The target is the ribose operon repressor RbsR from bacteria, a protein that switches off the ribose-use genes until ribose appears; the stretch modelled here may be one domain of it.

Target sequence: MLSANKVAGVIIASHTQNLDKKINIDAPVISIDRIISPDIPAICSDNYQGGVLAAEHLISKGCKKLAHISGSIHLNMDANKRYYGFRDVCEKKGIPHVLIDATEEQFLSMNYESIINILLDNHPDVDGIFTSNDIIAAQAITTCSKRGIKVPEQIKVVGYDDIDLCKIYNPAITTIRQSIDDICMYAVESIISKVENNKPIPSCIIFPVTLIERETT

The site combines a strand edge, roughly Val7 to Ala13, with a helix face where Ile180, Cys184, Met185, Val188, Ile192 and Val195 offer a greasy surface. Charged residues, among them Asp33, Asp181, Glu189 and Glu196, sit around it. The binder is a 68-residue miniprotein that lays its first strand along the target's edge and its first helix against the helix face.

Starting binder sequence: ERKRRRKKLKIEIIVFQGRDRILEKLIQILIERNAVDVEVLVDANNIEEFRRQIDDHGRRRIRVRRLR

Predicted structure:
């Protein structure tokens, strides 16, 4: 694909592996959520802090053994920092935790029921689950319901993103909100300013996240 | 602001399937600018379903293509 002759700027919002080998463009580039290379500026949420907030919340609610279900560790994405923030809090507080990582196929299909069942089968003493995104959280809640496990009474669940589903699910989903509007506005303004005014784009920009408490904790 | 009226910028968005919130917001912001056209490159098997989700009432400022 050769878009460089007509393309003024590129915004990458893809987590596809090998994208760095497919990008051969002379135009300015900015990436959202992923550090593709040192030469491509990246815009990310404060994913480490997101993990910190999730673990602290679950612990403050009385959870004694936590789990993180990741959809991305092997994809080398900035979202991996969600686990690192979560892990570091668990270790600092002396709270045991387990990590369950989705396969690439599970991540791409957004079908997590099997790894949720593996978690519940192999670690029945887990009482707090932090998921890398809200789709996993919703499926964790549904899987718990199928097994007669009450959320939040027996297992508490924290998701990530704050998608619209979180407000209408039953129970409504506690989650970590990303500043999507601000991230997208910054990406567009930055790429246009670089193209039109040659204004440099900082190599990495981090946007804040917030915990949104609902009914699953 | 005056130089933007003399040039039409093509901004390319490379997106993985399932990133609808970010893509929708990026397009919204870009379309509000007069001197910008958008080309969306999608890494997905079913690009036709993806095209139906993107509504360009002006029909000239957003093009959707397969990444490869």
């Amino acid at each position: 694909m050769l878009s460089a002759n007509k393309v003024a700027g590129v915004i990458i919002a893809s987590h596809t592996q090998n994208l760095d080998k497919k990008i051969n463009i002379d135009a300015p580039v900015i990436s959202i959520d992923r550090i593709i290379s040192p030469d491509i500026p990246a815009i990310c949420s404060d994913n480490y802090q997101g993990g910190v907030l999730a673990a602290e919340h679950l612990i403050s609610k009385g959870c004694k053994k936590l789990a993180h279900i990741s959809g991305s560790i092997h994809l080398n994405m900035d979202a991996n920092k969600r686990y690192y923030g979560f892990r570091d809090v668990c270790e600092k507080k002396g709270i045991p935790h387990v990590l369950i990582d989705a396969t690439e196929e599970q991540f791409l299909s957004m079908n997590y029921e099997s790894i949720i069942n593996i978690l519940l089968d192999n670690h029945p003493d887990v009482d707090g689950i932090f998921t890398s995104n809200d789709i996993i959280a919703a499926q964790a809640i549904t899987t718990c319901s199928k097994r007669g496990i009450k959320v939040p009474e027996q297992i508490k669940v924290v998701g990530y993103d704050d998608i619209d589903l979180c407000k209408i699910y039953n129970p409504a989903i506690t989650t970590i909100r990303q500043s999507i509007d601000d991230i997208c506005m910054y990406a567009v303004e930055s790429i246009i300013s670089k193209v039109e005014n040659n204004k440099p784009i900082p190599s990495c920009i981090i946007f804040p996240v917030t915990l949104i408490e609902r009914e699953t904790t | 602001e005056r130089k933007r009226r003399r040039k039409k910028l093509k901004i390319e968005i490379i997106v993985f399937q399932g990133r609808d919130r970010i893509l929708e917001k990026l397009i919204q912001i870009l379309i509000e600018r007069n001197a910008v056209d958008v080309e969306v490159l999608v890494d997905a098997n079913n690009i036709e379903e993806f095209r139906r989700q993107i509504d360009d009432h002006g029909r000239r400022r957003i093009r959707v293509r397969r990444l490869r």

Every structure and every binding effect below is computed, presumably a reasonable guess by a structure prediction model, and none has been measured. Each step is compared with the baseline, the best design so far.

Step 1 combines three swaps: Glu12 to Asn, Leu26 to Met and Asp43 to Thr. In the binder, strand residue Glu12 lies on target Val7 and pairs through its backbone with Gly9 and Ile11. Helix residue Leu26 packs against Ile11, Ile32 and Cys184, and loop residue Asp43 hydrogen-bonds to Thr16. Predicted affinity is lower, so the baseline stands. Asn12 keeps its neighbours and Met26 adds Val188, but Thr43 only grazes Ser14 and Thr16. The lost Asp43 hydrogen bond may contribute to the drop.

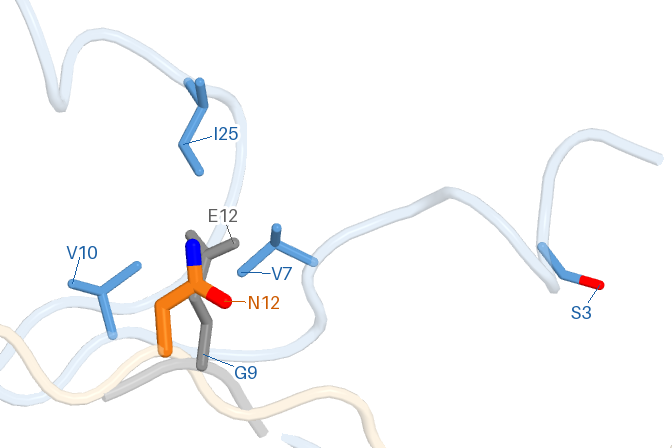
Glu12 to Asn, with the old side chain in gray, the new one in orange and target residues, including Val7, Gly9 and Val10, in blue. The close-ups each come from a single predicted structure, whose polar contacts are dashed; some don't hold up in repeat predictions, and the text doesn't count them.

Step 2 tries Lys3 to Arg, Ile14 to Ala and Glu39 to Lys. Binder residues 3 and 39 have no lasting contact with the target. Ile14, on the strand, packs on Val10 and Ile12 while its backbone pairs with Ile11 and Ala13. The trio is predicted to bind worse and is dropped. Ala14 keeps the backbone pairing but loses Val10, probably because its side chain is too short to fill the same greasy space.

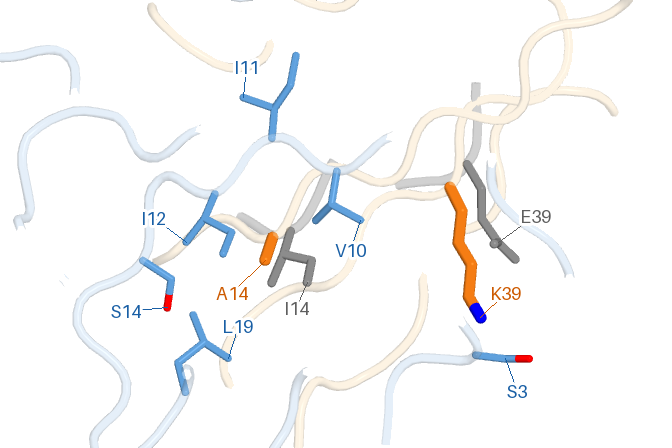
Ile14 to Ala and Glu39 to Lys, shown with target residues including Val10, Ile11 and Ile12.

Step 3 brings Lys3 to Gln, Arg4 to Tyr and Leu9 to Gly. The first two positions sit in a loop away from the target; Leu9, just before the strand, covers Ala8, Val195 and Glu196. Together the swaps are predicted to be damaging, and the baseline is unchanged. Gly9 merely brushes Lys6 and Ala8. With no side chain, glycine cannot replace leucine's nonpolar cover, a likely part of the cost.

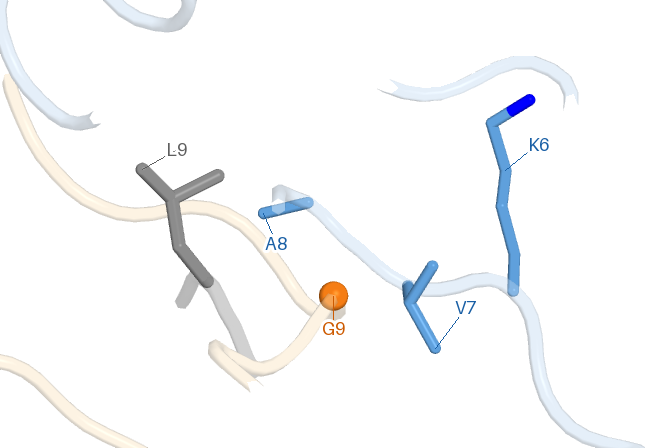
Leu9 to Gly, with the old binder laid onto the new pose, near target residues Lys6, Val7 and Ala8.

Step 4 pairs Val15 to Phe with Leu26 to Val. Val15, at the strand's end, lightly touches Ala13 and Ser14; Leu26 packs on Ile11, Ile32 and Cys184 from the helix. The result is predicted to bind worse than the baseline, which stays. Phe15 gains nothing and just skims Ala13, while Val26 holds only Cys184. The shorter valine probably leaves part of the greasy pocket unfilled.

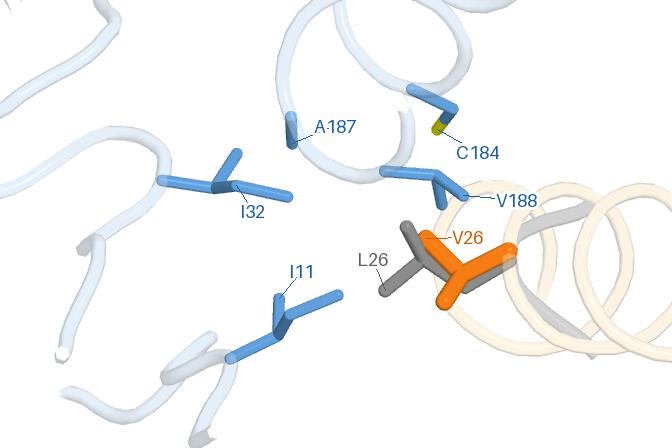
Leu26 to Val, shown with target residues including Ile11, Ile32 and Cys184.

Step 5 makes Leu9 to His, Glu12 to Leu and Leu26 to Phe, all at positions already touching the target: Leu9 on Ala8, Val195 and Glu196, Glu12 on Val7, and Leu26 on Ile11, Ile32 and Cys184. Predicted affinity is much lower, and none of the three is kept. His9 gains a hydrogen bond to Glu196 but leaves Val195; Leu12 trades Val7 for Val10; Phe26 loses Ile32. Neighbouring Ile11 and Ile22 lose contacts too, so the bulkier Phe26 may disturb the packing, though the swaps cannot be separated.

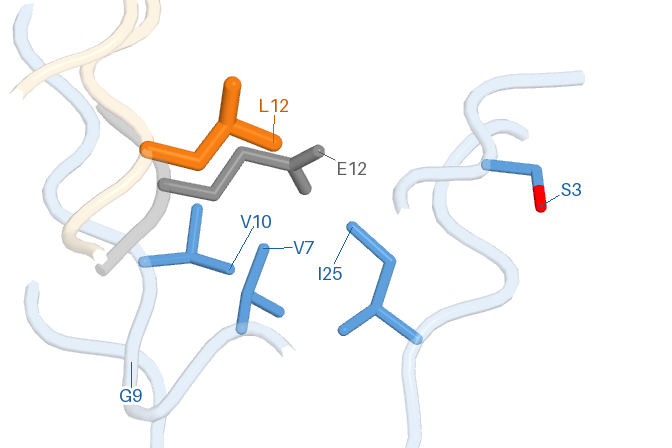
Glu12 to Leu, shown with target residues including Val7, Gly9 and Val10.

Step 6 changes Leu9 to Glu and Ile22 to Val. Leu9 has the same three neighbours as before, and Ile22, early in the helix, packs on Ile32, Ile180 and Cys184. This pair is predicted to be disadvantageous, leaving the baseline in place. Glu9 retains only Ala8, and Val22 lets go of Ile32. A negative charge near Glu196 is a poor match, which may explain some of the loss.

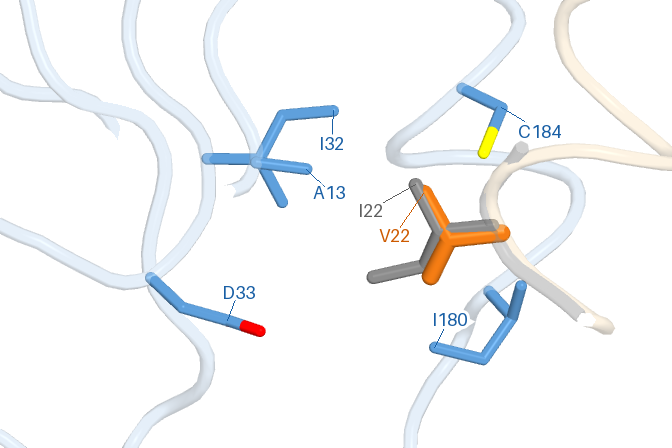
Ile22 to Val, shown with target residues including Ile32, Ile180 and Cys184.

Step 7 swaps Arg4 to Ile and Arg33 to Lys. Arg4 makes no lasting contact; Arg33, near the helix end, packs on Ile192. The combination has lower predicted affinity and is not carried forward. Yet Lys33 keeps Ile192 and adds a salt bridge with Glu189, as opposite charges should allow. Elsewhere Leu9 loses Glu196 and Ile11 loses Ile192, but the contacts do not settle why the design falls.

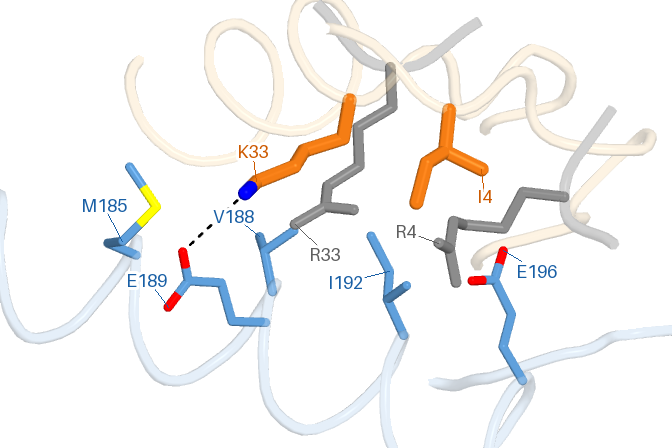
Arg33 to Lys and Arg4 to Ile, shown with target residues including Glu189 and Ile192.

Step 8 takes Lys7 to Arg and Arg19 to Tyr. Lys7 has no settled partner on the target. Arg19, in the loop before the helix, hydrogen-bonds to His15 and forms a salt bridge with Asp33. Here predicted affinity is higher, and both swaps join the baseline. Tyr19 shows no lasting contact in this model, so the gain is not explained by what it touches. Elsewhere, Lys10 adds a backbone bond to Gly9 and Arg33 a salt bridge with Glu189.

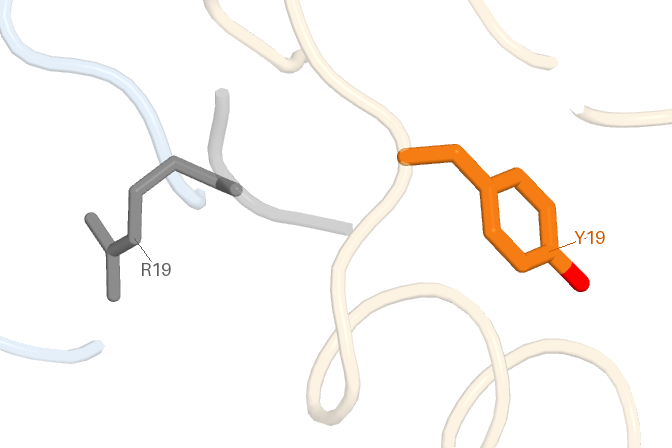
Arg19 to Tyr, with the old binder laid onto the new pose; no target residue is close enough to be drawn.

Step 9 starts from that baseline and tests Lys10 to Pro, Tyr19 to Glu and Ile29 to Leu. Lys10 lies on Val7 and pairs through its backbone with Ala8 and Gly9; Tyr19 is free of the target; Ile29 packs on Cys184, Met185 and Val188 from the helix. The set is predicted to be strongly damaging, so it is dropped. Pro10 loses the Gly9 bond, as proline's limited backbone hydrogen bonding would suggest. Glu19 touches nothing and Leu29 keeps all its neighbours, so the main culprit stays unclear.

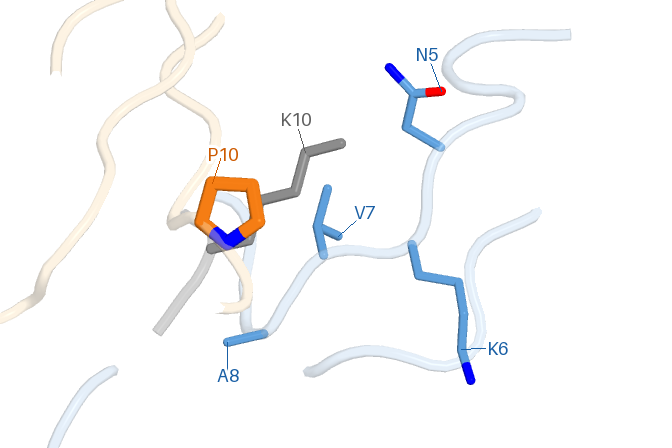
Lys10 to Pro, shown with target residues Asn5, Lys6, Val7 and Ala8.

Step 10 offers Leu9 to Lys and Glu12 to Val. Leu9 again covers Ala8, Val195 and Glu196, and Glu12 rests on Val7 with backbone bonds to Gly9 and Ile11. Predicted affinity is about level: the pair looks tolerated but does not replace the baseline. Lys9 keeps Ala8 and Val195 and hydrogen-bonds to the backbone of Val195, while Val12 preserves every contact of Glu12. That continuity fits the flat result.

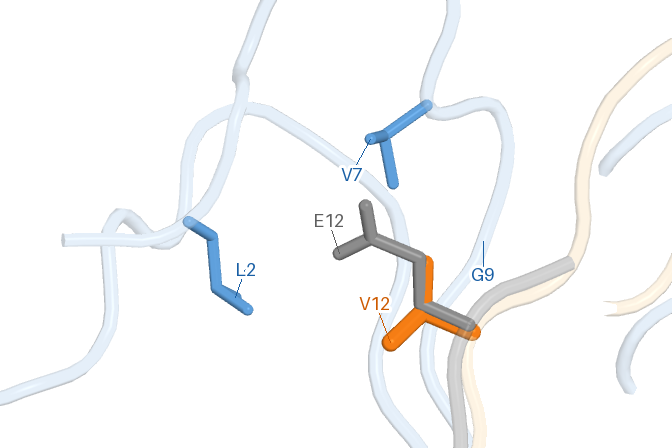
Glu12 to Val, shown with target residues Leu2, Val7 and Gly9.

Step 11 joins Lys10 to Pro with Val15 to Ala and Ile29 to Leu. Lys10 and Ile29 have the contacts described in step 9, and Val15 still only skims Ala13 and Ser14. The design is predicted to bind far worse, and the baseline holds. Pro10 again lacks the Gly9 bond, Ala15 brushes Ala13, and Leu29 packs just as Ile29 did. Leu9 also leaves Val195 and Glu196, a loss of contact that may matter.

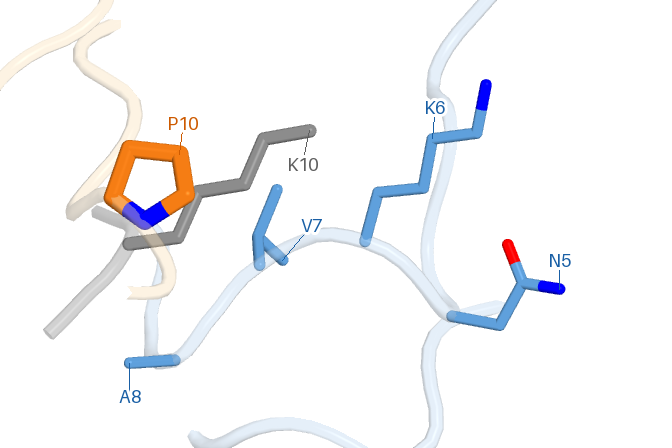
Lys10 to Pro, the swap at the strand edge, shown with target residues including Val7 and Ala8.

Step 12 combines Phe16 to Met, Ile22 to Val and Leu30 to Tyr. Phe16, in the loop after the strand, packs on Ser14 and His15; Ile22 reaches Ile32, Ile180 and Cys184; Leu30 sits on Val188. Predicted affinity falls sharply, and all three are left behind. Met16 keeps its neighbours and gains a backbone bond to Ala13, but Val22 loses Ile32 and Tyr30 loses the target altogether. Tyrosine's polar hydroxyl may suit this greasy patch poorly.

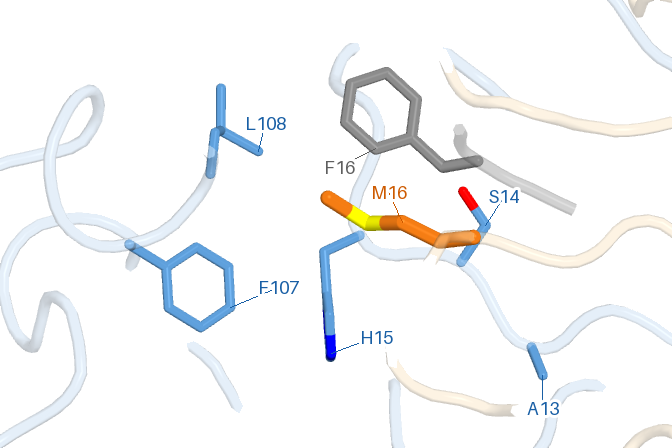
Phe16 to Met, shown with target residues including Ala13, Ser14 and His15.

Step 13 puts Lys10 to Pro and Val15 to Ala together with Leu30 to Phe. The old residues touch Val7, Ala8 and Gly9 (Lys10), Ala13 and Ser14 lightly (Val15), and Val188 (Leu30). The trio is predicted to be advantageous, and all three enter the baseline. Pro10 and Ala15 behave as in step 11, whereas Phe30 keeps Val188 and adds Ile11. Step 11 differs only in having Ile29 to Leu instead of Leu30 to Phe, so the larger nonpolar ring is a plausible source of the gain.

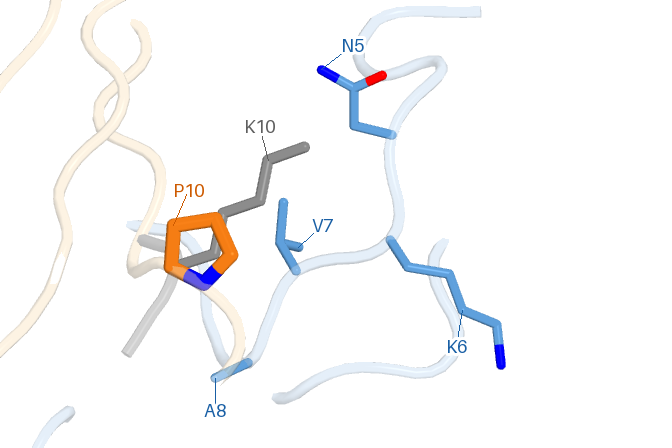
Lys10 to Pro, now alongside other swaps, shown with target residues including Lys6, Val7 and Ala8.

Step 14 tests Phe16 to Asp, Ile22 to Thr and Ile29 to Leu. Phe16 now packs on Ser14, His15 and Thr16, with a backbone bond to Ala13; Ile22 and Ile29 keep their earlier neighbours. The outcome is a predicted loss of affinity, so the baseline is retained. Asp16 hydrogen-bonds to Ser14 and to the backbone of His15 but gives up packing on His15 and Thr16, and Thr22 loses Ile180. Replacing nonpolar bulk with small polar groups probably costs more than the new bonds return.

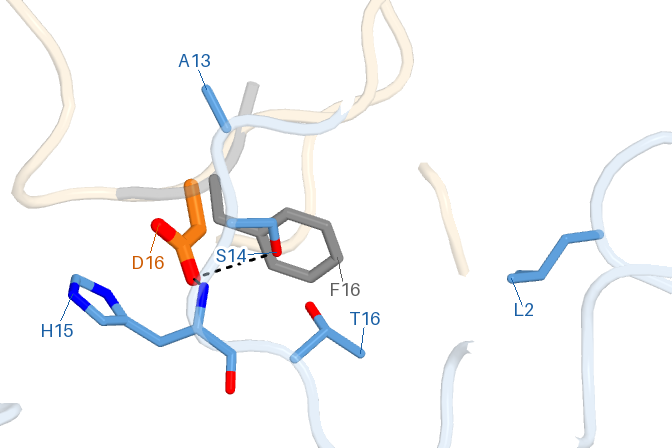
Phe16 to Asp, shown with target residues including Ser14, His15 and Thr16.

Step 15 swaps Lys25 to Arg and Ile29 to Leu. On the helix, Lys25 packs on Asp181 and Cys184 and forms a salt bridge with Asp181; Ile29 packs on Cys184, Met185 and Val188. There is essentially no change in predicted affinity, and the baseline remains. Arg25 preserves the salt bridge, as its matching positive charge allows, and Leu29 preserves the packing. Lys8 does lose a salt bridge with Glu196, without a visible net penalty.

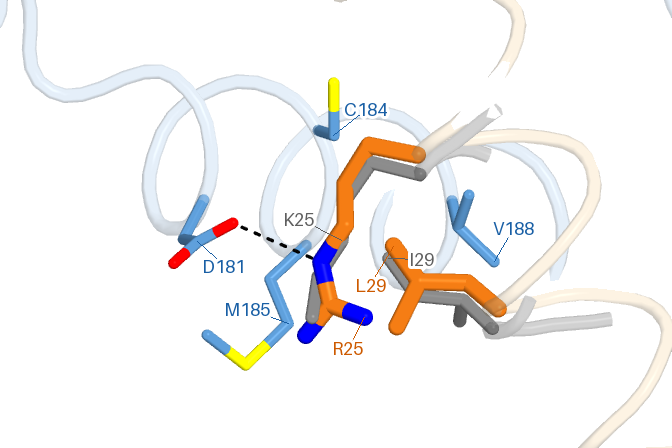
Ile29 to Leu and Lys25 to Arg, shown with target residues Asp181, Cys184, Met185 and Val188.

The best design is therefore the baseline set at step 13, carrying Lys7 to Arg, Lys10 to Pro, Val15 to Ala, Arg19 to Tyr and Leu30 to Phe. It is predicted to bind far better than the starting design, in a confidently modelled pose. In this final model Tyr19 does meet the target, packing on His15 and hydrogen-bonding to Asp33.

Final binder sequence: ERKRRRRKLPIEIIAFQGYDRILEKLIQIFIERNAVDVEVLVDANNIEEFRRQIDDHGRRRIRVRRLR

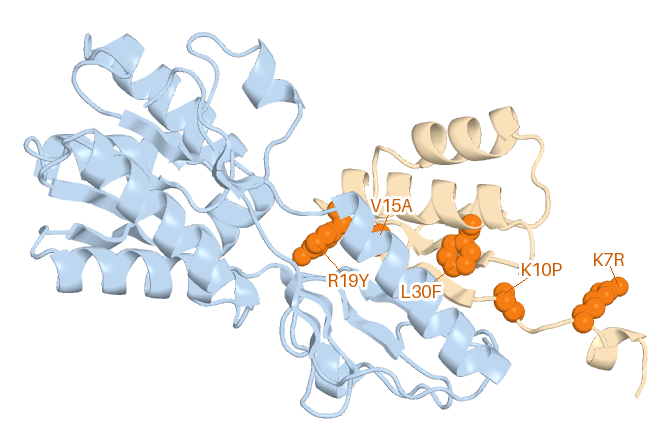
The whole final complex, with the target in pale blue, the binder in pale orange and the side chains that differ from the start as orange spheres.

For this target, the predictions favor a binder that pairs its strand with the edge from Gly9 to Ala13 and presses a nonpolar helix face onto Cys184, Met185 and Val188. Binder positions 14, 22 and 26 are best kept as Ile, Ile and Leu: every design that alters them is predicted to be worse, though always with other swaps present. Position 29 accepts Ile or Leu in the final background, and position 30 seems to want nonpolar bulk, with Phe favored and Tyr suspect.

At the rim, position 25 should stay positive to meet Asp181; Lys and Arg look equivalent. Position 9 does well with Leu and appears to tolerate Lys, while Gly, His and Glu occur only in weaker designs. Position 12 tolerates Val alongside Lys9, so its backbone pairing may matter more than its charge. Position 16 favors Phe over Met or Asp, and position 19 favors Tyr over Arg, with the caveat that Lys7 changed too. Pro10 is acceptable in the best design but also appears in two much weaker ones, so it is no safe improvement by itself. What to avoid, on these predictions, is trimming or adding polarity to the greasy helix face, and placing negative charge beside Glu196.